Binder design against a DUF4115 domain-containing protein from the Burkholderia cepacia complex

Target sequence: MAAGQSMIELKVKQDCWFSVRDKNGKELFSALVRAGETKQVAGDGPFKVTIGNKAGLDTVAFDGKPVDPAKYSAARGNVARFTLP

Starting antibody Fv, numbered sequentially along each chain: VH: EVQLVESGGGLVQPGGSLRLSCAASGFTSTLSIDVWVRQAPGKGLEWVAFIFFDDDEKYYADTMKGRFTISRDNSKNTLYLQMNSLRAEDTAVYYCTRIPFLDPNEHVWGQGTLVTVSS VL: DIQMTQSPSSLSASVGDRVTITCSASSSVYDIYWYQQKPGKSPKPWIYRTDHLQSGVPSRFSGSGSGTDFTLTISSLQPEDFATYYCQHLFIDSATFGQGTKVEIK

The two are predicted to dock like this:
């Protein structure tokens, strides 16, 4: 992780699709994260994050701090879309 | 047992409009996207638009923006493609496909419906 | 707006031959999908997430690759394998296909 970069950490209790784009729209990660795995993604924020099967999400952290669940508990569907920070 | 069936194709003049339908049945998973894909005669596959089943977020290929609108009626389990300002290059077989996020077993395609745009 | 380029556009090979089809992305992608399409038929899902065979796909098929370069390999070509094969990149906001590779059997 280069100096000045931020880190996103995703923990899941069910299989989740996880996608992260950096400030320039570059796809930093896009794949299935298996139940019980933790995935870390580093890059230059702000980030656009998409999580499919948000019901399977355990936690999201940004630079070591828990993300407020309100950012990813959208009222509609089982897909979360949000920005970090 | 899972099935997608397209309909609504036909012959239309340039500048005309058509609405395609894709009826879905037998699916148990809802965590997916529904995609319209077209194939011009003798040519390859080209994605047109897709919609998330869960939150109705929609995306369009750059070449189709502004002319085509994807939508879904959950009460009828039916996906639609509204095509306006049709051009000869829109002549193709139009397929719908459902691509699941988690389980590939429900990844299926319909049989396609032919759209011919001709003067 | 990622372009997917397949090579070759077509090929002709004998039963038993090893066949390799490549798919190159214009910028780095995480995973790709492969489809088989026979004349007059809808495409069939064939390989998902780069290297996982769909149910019912014969074990002579395999997928591999990462970054910008991906391959579909048929270890011993059979008469029923004549078809056109497409690769596809599927992101959250796009679903781009390669132009296809037609495989003909002698």
């Amino acid at each position: 992780m280069a100096a000045g970069q931020s880190m996103i950490e995703l923990k899941v209790k069910q299989d989740c699709w996880f996608s992260v784009r950096d400030k320039n729209g570059k796809e930093l990660f896009s794949a299935l994260v298996r139940a019980g795995e933790t995935k870390q993604v580093a890059g230059d924020g702000p980030f656009k994050v998409t999580i499919g099967n948000k019901a399977g999400l355990d936690t999201v952290a940004f630079d070591g701090k828990p993300v407020d669940p309100a950012k990813y508990s959208a009222a509609r569907g089982n897909v979360a879309r949000f920005t970090l920070p | 047992e899972v099935q997608l069936v397209e309909s609504g194709g036909g012959l239309v003049q340039p500048g005309g409009s058509l609405r395609l339908s894709c009826a879905a049945s037998g699916f148990t998973s809802t965590l997916s996207i529904d995609v319209w894909v077209r194939q011009a005669p003798g040519k390859g596959l080209e994605w047109v638009a897709f919609i998330f089943f869960d939150d109705d977020e929609k995306y369009y290929a750059d070449t189709m923006k502004g002319r085509f609108t994807i939508s879904r009626d959950n009460s009828k389990n039916t996906l639609y493609l509204q095509m306006n300002s049709l051009r000869a290059e829109d002549t193709a077989v139009y397929y719908c496909t459902r691509i699941p996020f988690l389980d590939p077993n429900e990844h299926v395609w319909g049989q396609g419906t032919l759209v011919t745009v001709s003067s | 707006d990622i372009q997917m380029t397949q090579s070759p556009s077509s090929l002709s090979a004998s039963v038993g031959d090893r066949v390799t089809i490549t798919c190159s992305a214009s910028s780095s992608v995480y995973d790709i999908y492969w489809y088989q399409q026979k004349p007059g038929k809808s495409p069939k899902p064939w390989i998902y997430r780069t290297d996982h065979l769909q149910s019912g796909v014969p074990s002579r098929f395999s997928g591999s690759g990462s970054g910008t370069d991906f391959t579909l390999t048929i270890s011993s070509l059979q008469p029923e394998d004549f078809a056109t094969y497409y690769c596809q990149h599927l992101f959250i906001d796009s679903a781009t296909f390669g132009q296809g590779t037609k495989v003909e059997i002698k």

The structures and outcomes here are all predictions, with no affinity measurements behind them.

What happens when the starting design takes VL R49L and VL D93S? It ranks far worse, and the model cannot place it reliably on the target. VL R49 lay against target L32, close to the like charge of target R34, while VL D93 formed a salt bridge with target R21. Losing that bridge may outweigh any relief from repulsion, but the step does not separate the two substitutions.

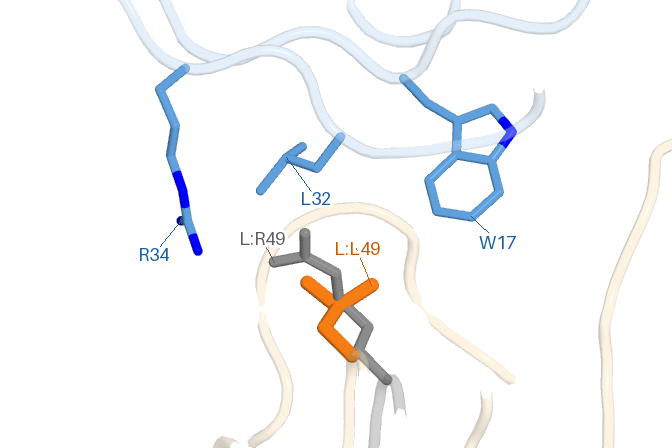
VL R49L beside target W17, L32 and R34, with the old side chain in gray, the new one in orange and target residues in blue. In every panel, a dashed line is a polar contact in that particular model; the text follows the consensus of the predictions, so the two can differ.

How do VH F52I, VL Y30D and VL I92V fare together? They also rank far worse, with no dependable binding mode. The original residues rested against the target: VH F52 on R81, VL Y30 on F29 and S30, and VL I92 on W17 and T50. Removing both aromatic rings plausibly costs contact surface, and the new aspartate may be repelled by nearby target E27.

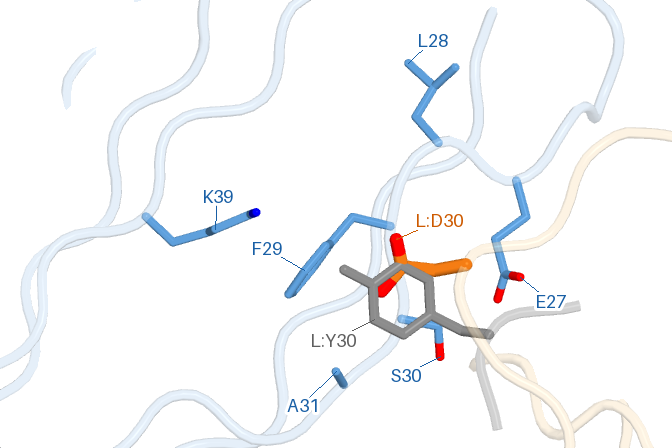
VL Y30D with target E27, L28, F29, S30 and A31.

What does VL F91L do alone? It ranks worse, so the starting sequence remains the working design. The ring of VL F91, in CDR-L3, lay against target R21 and E27, and with leucine the placement becomes uncertain. Leucine offers neither a flat face nor hydrogen bonds, which may make it a poor partner for these charged side chains.

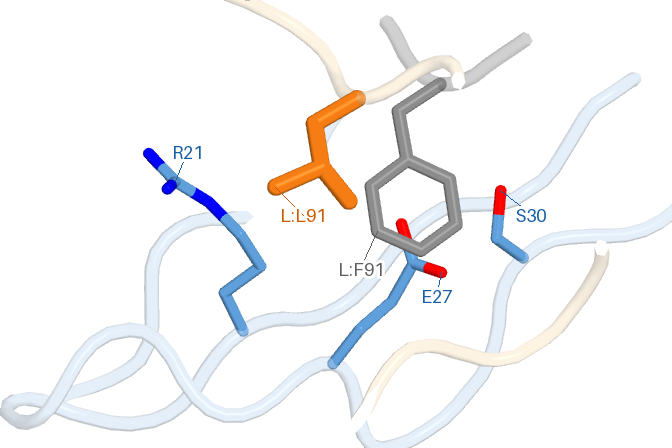
VL F91L with target R21, E27 and S30.

And VH F52W with VL I92V? This pair ranks better and is carried into the working design. In CDR-H2, tryptophan keeps the contact with target R81 and extends to target V79. Its broad ring suits both an arginine and a hydrophobic neighbor. The smaller VL V92 keeps target T50 but leaves target W17, and VH D55 loses a backbone hydrogen bond to target R76. Tryptophan is the likelier source of the gain, though it is not tested alone.

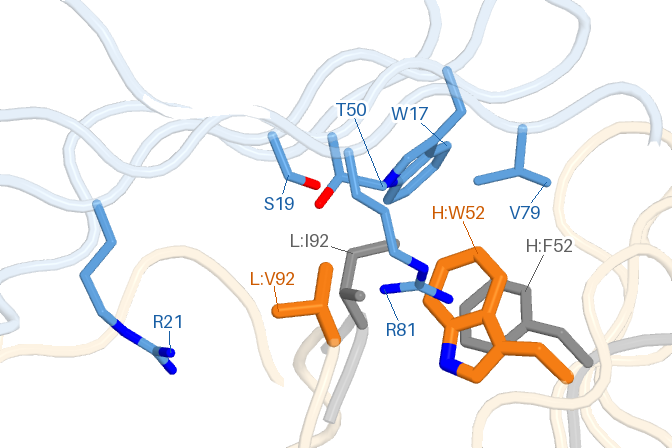
VH F52W and VL I92V with target W17, T50, V79 and R81.

What follows from VH D55F, VH F101S and VL Y30F? The set is expected to hurt binding, and the antibody sits differently on the target. VH 55 trades its salt bridge with target R81 for nonpolar contact with target K48, R81, F82 and T83. VH 101 moves from target W17 to R76. VL 30 leaves target E27 through S30, giving up a backbone hydrogen bond, and lands near target D15, C16, L32, G52 and N53. The new contacts apparently do not make up for the old.

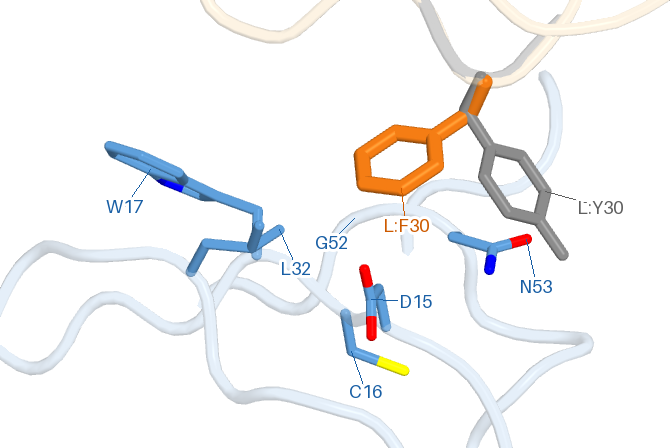
VL Y30F, with the old binder laid onto the new pose, near target D15, C16, W17, L32, G52 and N53.

Where do VH D54S and VL Y33F leave the design? It ranks about the same, and neither is kept. VH D54 lay against target N78 and V79 and hydrogen bonded to the N78 backbone, whereas serine only brushes that region. VL 33 loses a faint contact with target W17, while VH L102 settles against target L32. Either the lost contacts matter little or the new one offsets them.

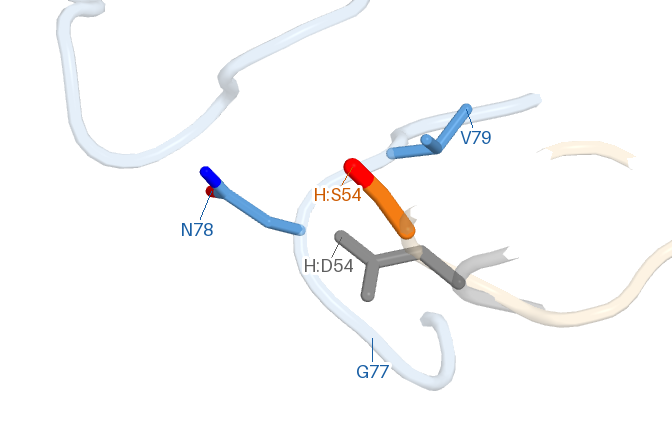
VH D54S with target G77, N78 and V79.

What is the effect of VH W52E? The design ranks far worse and has no convincing placement. Glutamate might seem a natural partner for target R81, but it cannot cover that arginine and target V79 as tryptophan did. Since this substitution comes alone, it suggests that the position needs a broad ring more than an opposite charge.

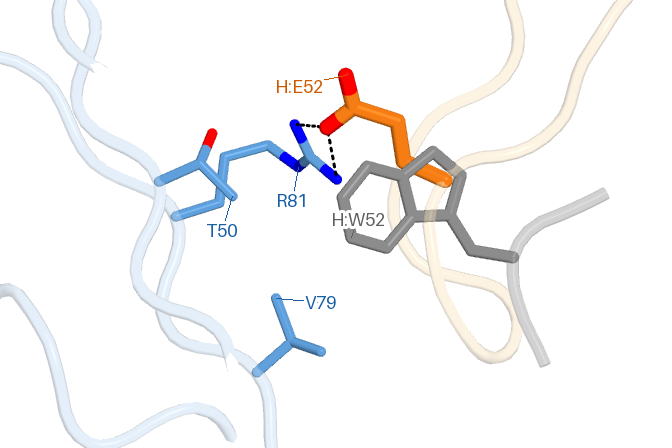
VH W52E with target T50, V79 and R81.

How does the working design respond to VH D55F, VH E57K and VH L102S? It ranks far worse, and the model finds no reliable complex. VH D55 formed a salt bridge with target R81, and VH E57 lay against the same arginine. Removing both acids and adding a lysine probably turns attraction into repulsion. VH L102 only grazed target D15, L32 and N53, so its part is unclear.

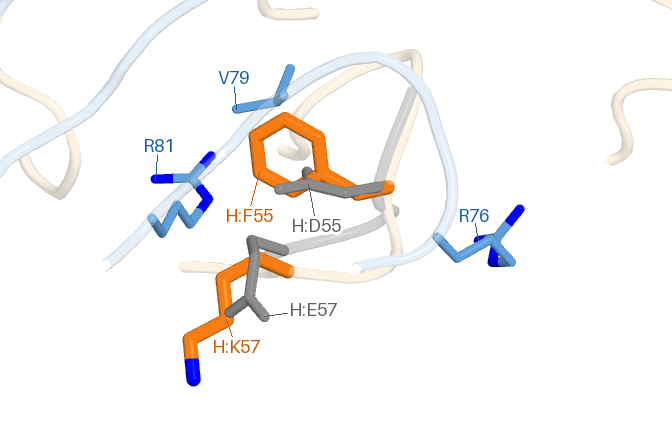
VH D55F and VH E57K, laid onto the earlier design's pose, with target R76, V79 and R81.

What about VH L102N together with VL F91L? These are expected to hurt binding. The asparagine, in CDR-H3, makes firmer contact with target L32, which VL R49 now also meets. However, where VL F91 covered target S19, R21, E27 and S30, leucine reaches the area only loosely. That agrees with its earlier result alone and makes VL F91L the likelier cause.

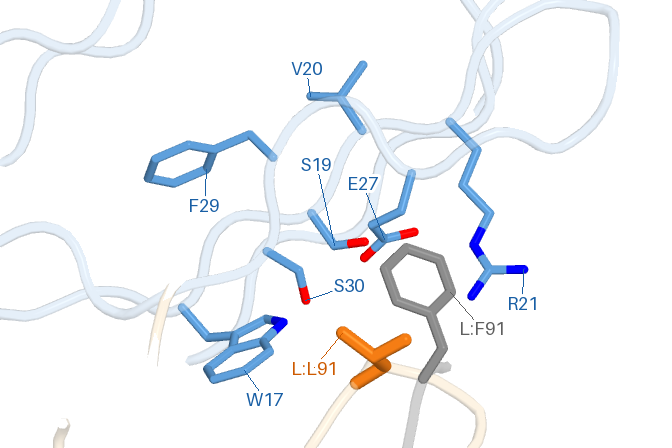
VL F91L with target W17, S19, R21, E27 and S30.

How do VH L102E, VL Y30D and VL F91S compare? They rank far worse, leaving the binding mode unresolved. The substitutions remove the rings that covered target L28 through S30 and the patch around target R21. They also put acids near acids: VH 102 near target D15, and VL 30 near target E27. Repulsion and lost surface could both contribute.

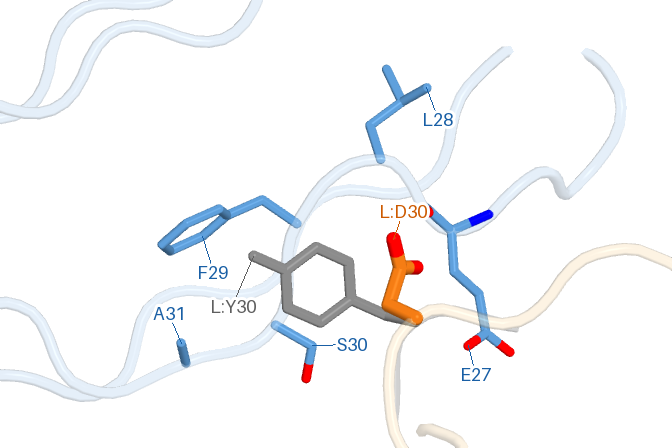
VL Y30D, laid onto the earlier design's pose, with target E27, L28, F29, S30 and A31.

What comes of VH Y59D and VL D93L? The pair ranks worse. VH 59 loses its light touch on target R81. VL L93 still meets target R21 but cannot form the salt bridge. Nearby, VL Y30 shifts from target L28 toward A31, VL V92 leaves target T50, and VL R49 gains target L32. Both steps that replace VL D93 rank lower, which suggests that its charge matters, although each includes another substitution.

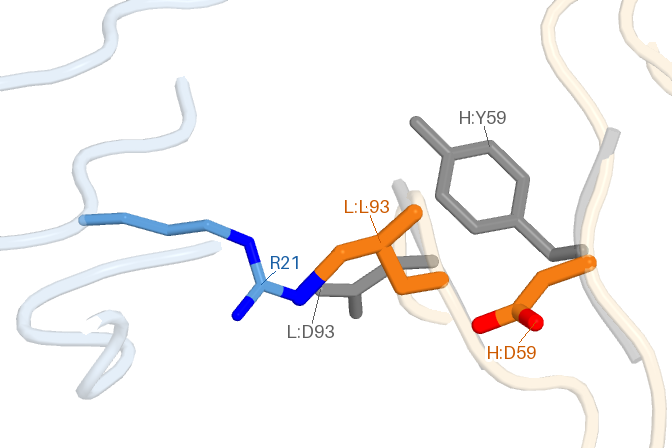
VL D93L and VH Y59D, with the old binder laid onto the new pose, and target R21.

What do VH F101L, VL Y30T and VL L90F bring? They are expected to help binding, and all three join the working design. In CDR-L1, threonine preserves the backbone hydrogen bond to target E27 and the contact with target F29 and S30. It adds hydrogen bonds to E27 and to the S30 backbone, as suits a short hydroxyl side chain beside a strand. VH L101 stays against target W17, which VL F90 now reaches too. VH D55 regains its backbone hydrogen bond to target R76, and VH L102 meets target C16. The credit belongs to the set.

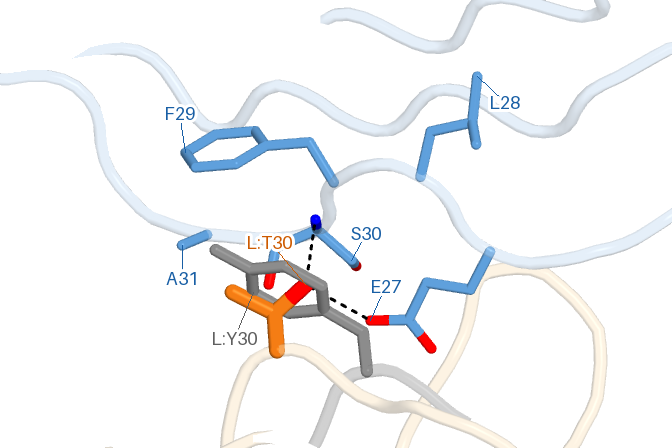
VL Y30T with target E27, L28, F29, S30 and A31.

How does VH W52T with VH L101Y turn out? It ranks far worse. Tyrosine keeps the contact with target W17, but threonine loses target V79 and scarcely reaches R81. VH L102 also slips off target C16. The missing tryptophan is the likelier explanation, given how the design fared with glutamate there.

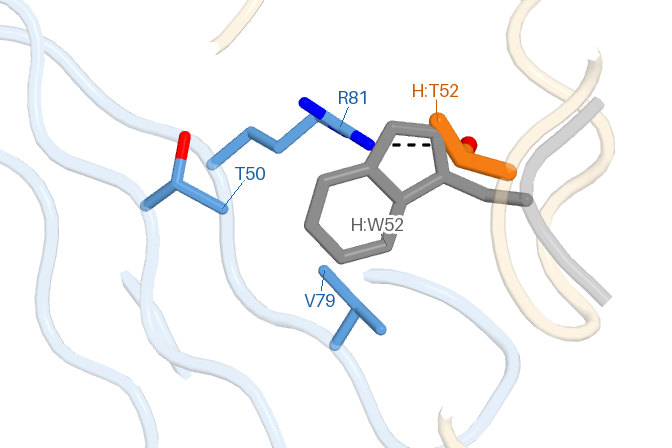
VH W52T with target T50, V79 and R81.

What happens with VH D55G, VH L101F and VL F91N? Together they rank worse. VL N91 forms hydrogen bonds to target S19, E27 and S30, and VH F101 extends from target W17 to L32, G52 and the R34 backbone. Glycine, however, gives up all that VH D55 did at target R76, V79 and R81. Its neighbors shift too: VH W52 leaves target R81 for G52, and VH D54 leaves target V79. The disturbance of CDR-H2 may outweigh the new contacts.

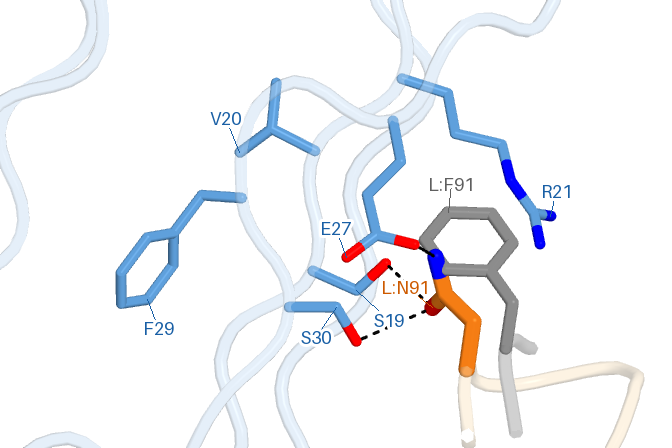
VL F91N with target S19, R21, E27 and S30.

What is the result of VH H107Y? The ranking is essentially unchanged, and the working design keeps its histidine. Although the position belongs to CDR-H3, neither side chain makes lasting contact with the target, which probably explains the indifference.

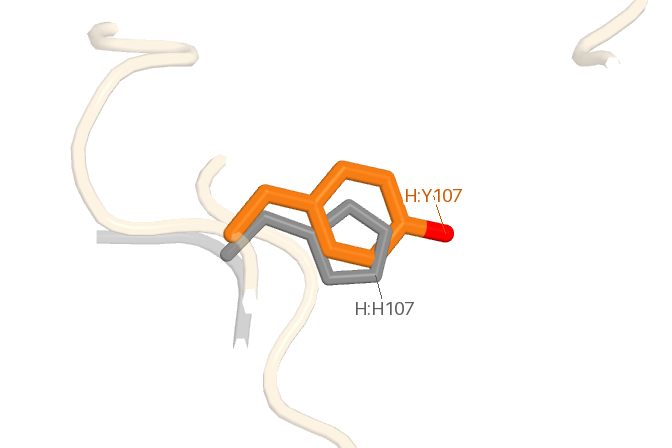
VH H107Y, with no target residue close enough to be drawn.

What does VL F91N do by itself? It ranks better and is kept. Phenylalanine simply lay against target R21, E27 and S30. Asparagine keeps the R21 contact and hydrogen bonds to target S19, E27 and S30. Its amide can both donate and accept, which seems to suit this polar patch better than a ring or a leucine. The earlier setback with VL F91N therefore points to VH D55G, VH L101F or both.

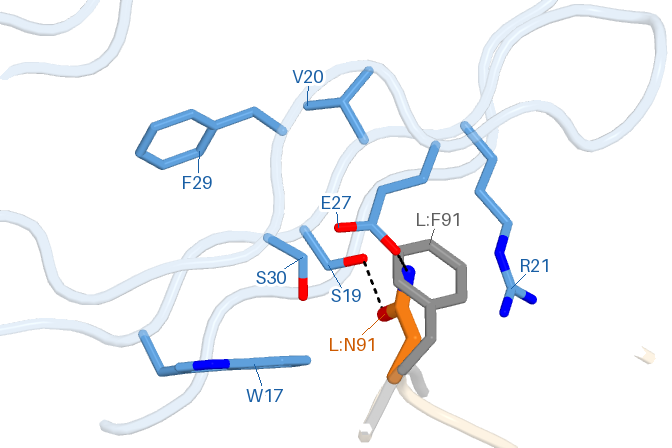
VL F91N with target S19, R21, E27 and S30.

This last working design is the best overall, ranking far better than the start with a confidently predicted interface. It carries VH F52W and F101L, and VL Y30T, L90F, F91N and I92V.

Final sequence: VH: EVQLVESGGGLVQPGGSLRLSCAASGFTSTLSIDVWVRQAPGKGLEWVAFIWFDDDEKYYADTMKGRFTISRDNSKNTLYLQMNSLRAEDTAVYYCTRIPLLDPNEHVWGQGTLVTVSS VL: DIQMTQSPSSLSASVGDRVTITCSASSSVTDIYWYQQKPGKSPKPWIYRTDHLQSGVPSRFSGSGSGTDFTLTISSLQPEDFATYYCQHFNVDSATFGQGTKVEIK

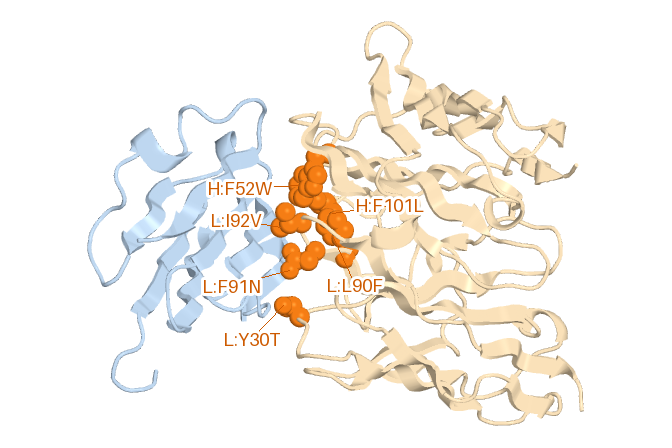
The final complex, with the target in pale blue, the binder in pale orange and side chains that differ from the start as orange spheres.

For this target, the predictions favor a large aromatic at VH 52, where tryptophan finally spans target W17, T50, V79 and R81. They favor acids beside it, with VH D55 pairing with target R81 and VH E57 with target R76. Hydrophobic side chains at VH 101 and VL 92 cover target W17, while VH L102 meets target D15, C16 and N53. VL F90 is retained, but its W17 contact does not persist in the final model.

Around target S19, E27 and S30, the predictions favor neutral hydrogen bonding side chains, namely asparagine at VL 91 and threonine at VL 30, with VL D93 balancing target R21. They argue most directly against glutamate at VH 52 and leucine at VL 91, each tested alone. On evidence from combined substitutions, they also discourage other small residues at VH 52, aspartate at VL 30, lysine at VH 57, and removal of the acid at VH 55 or VL 93.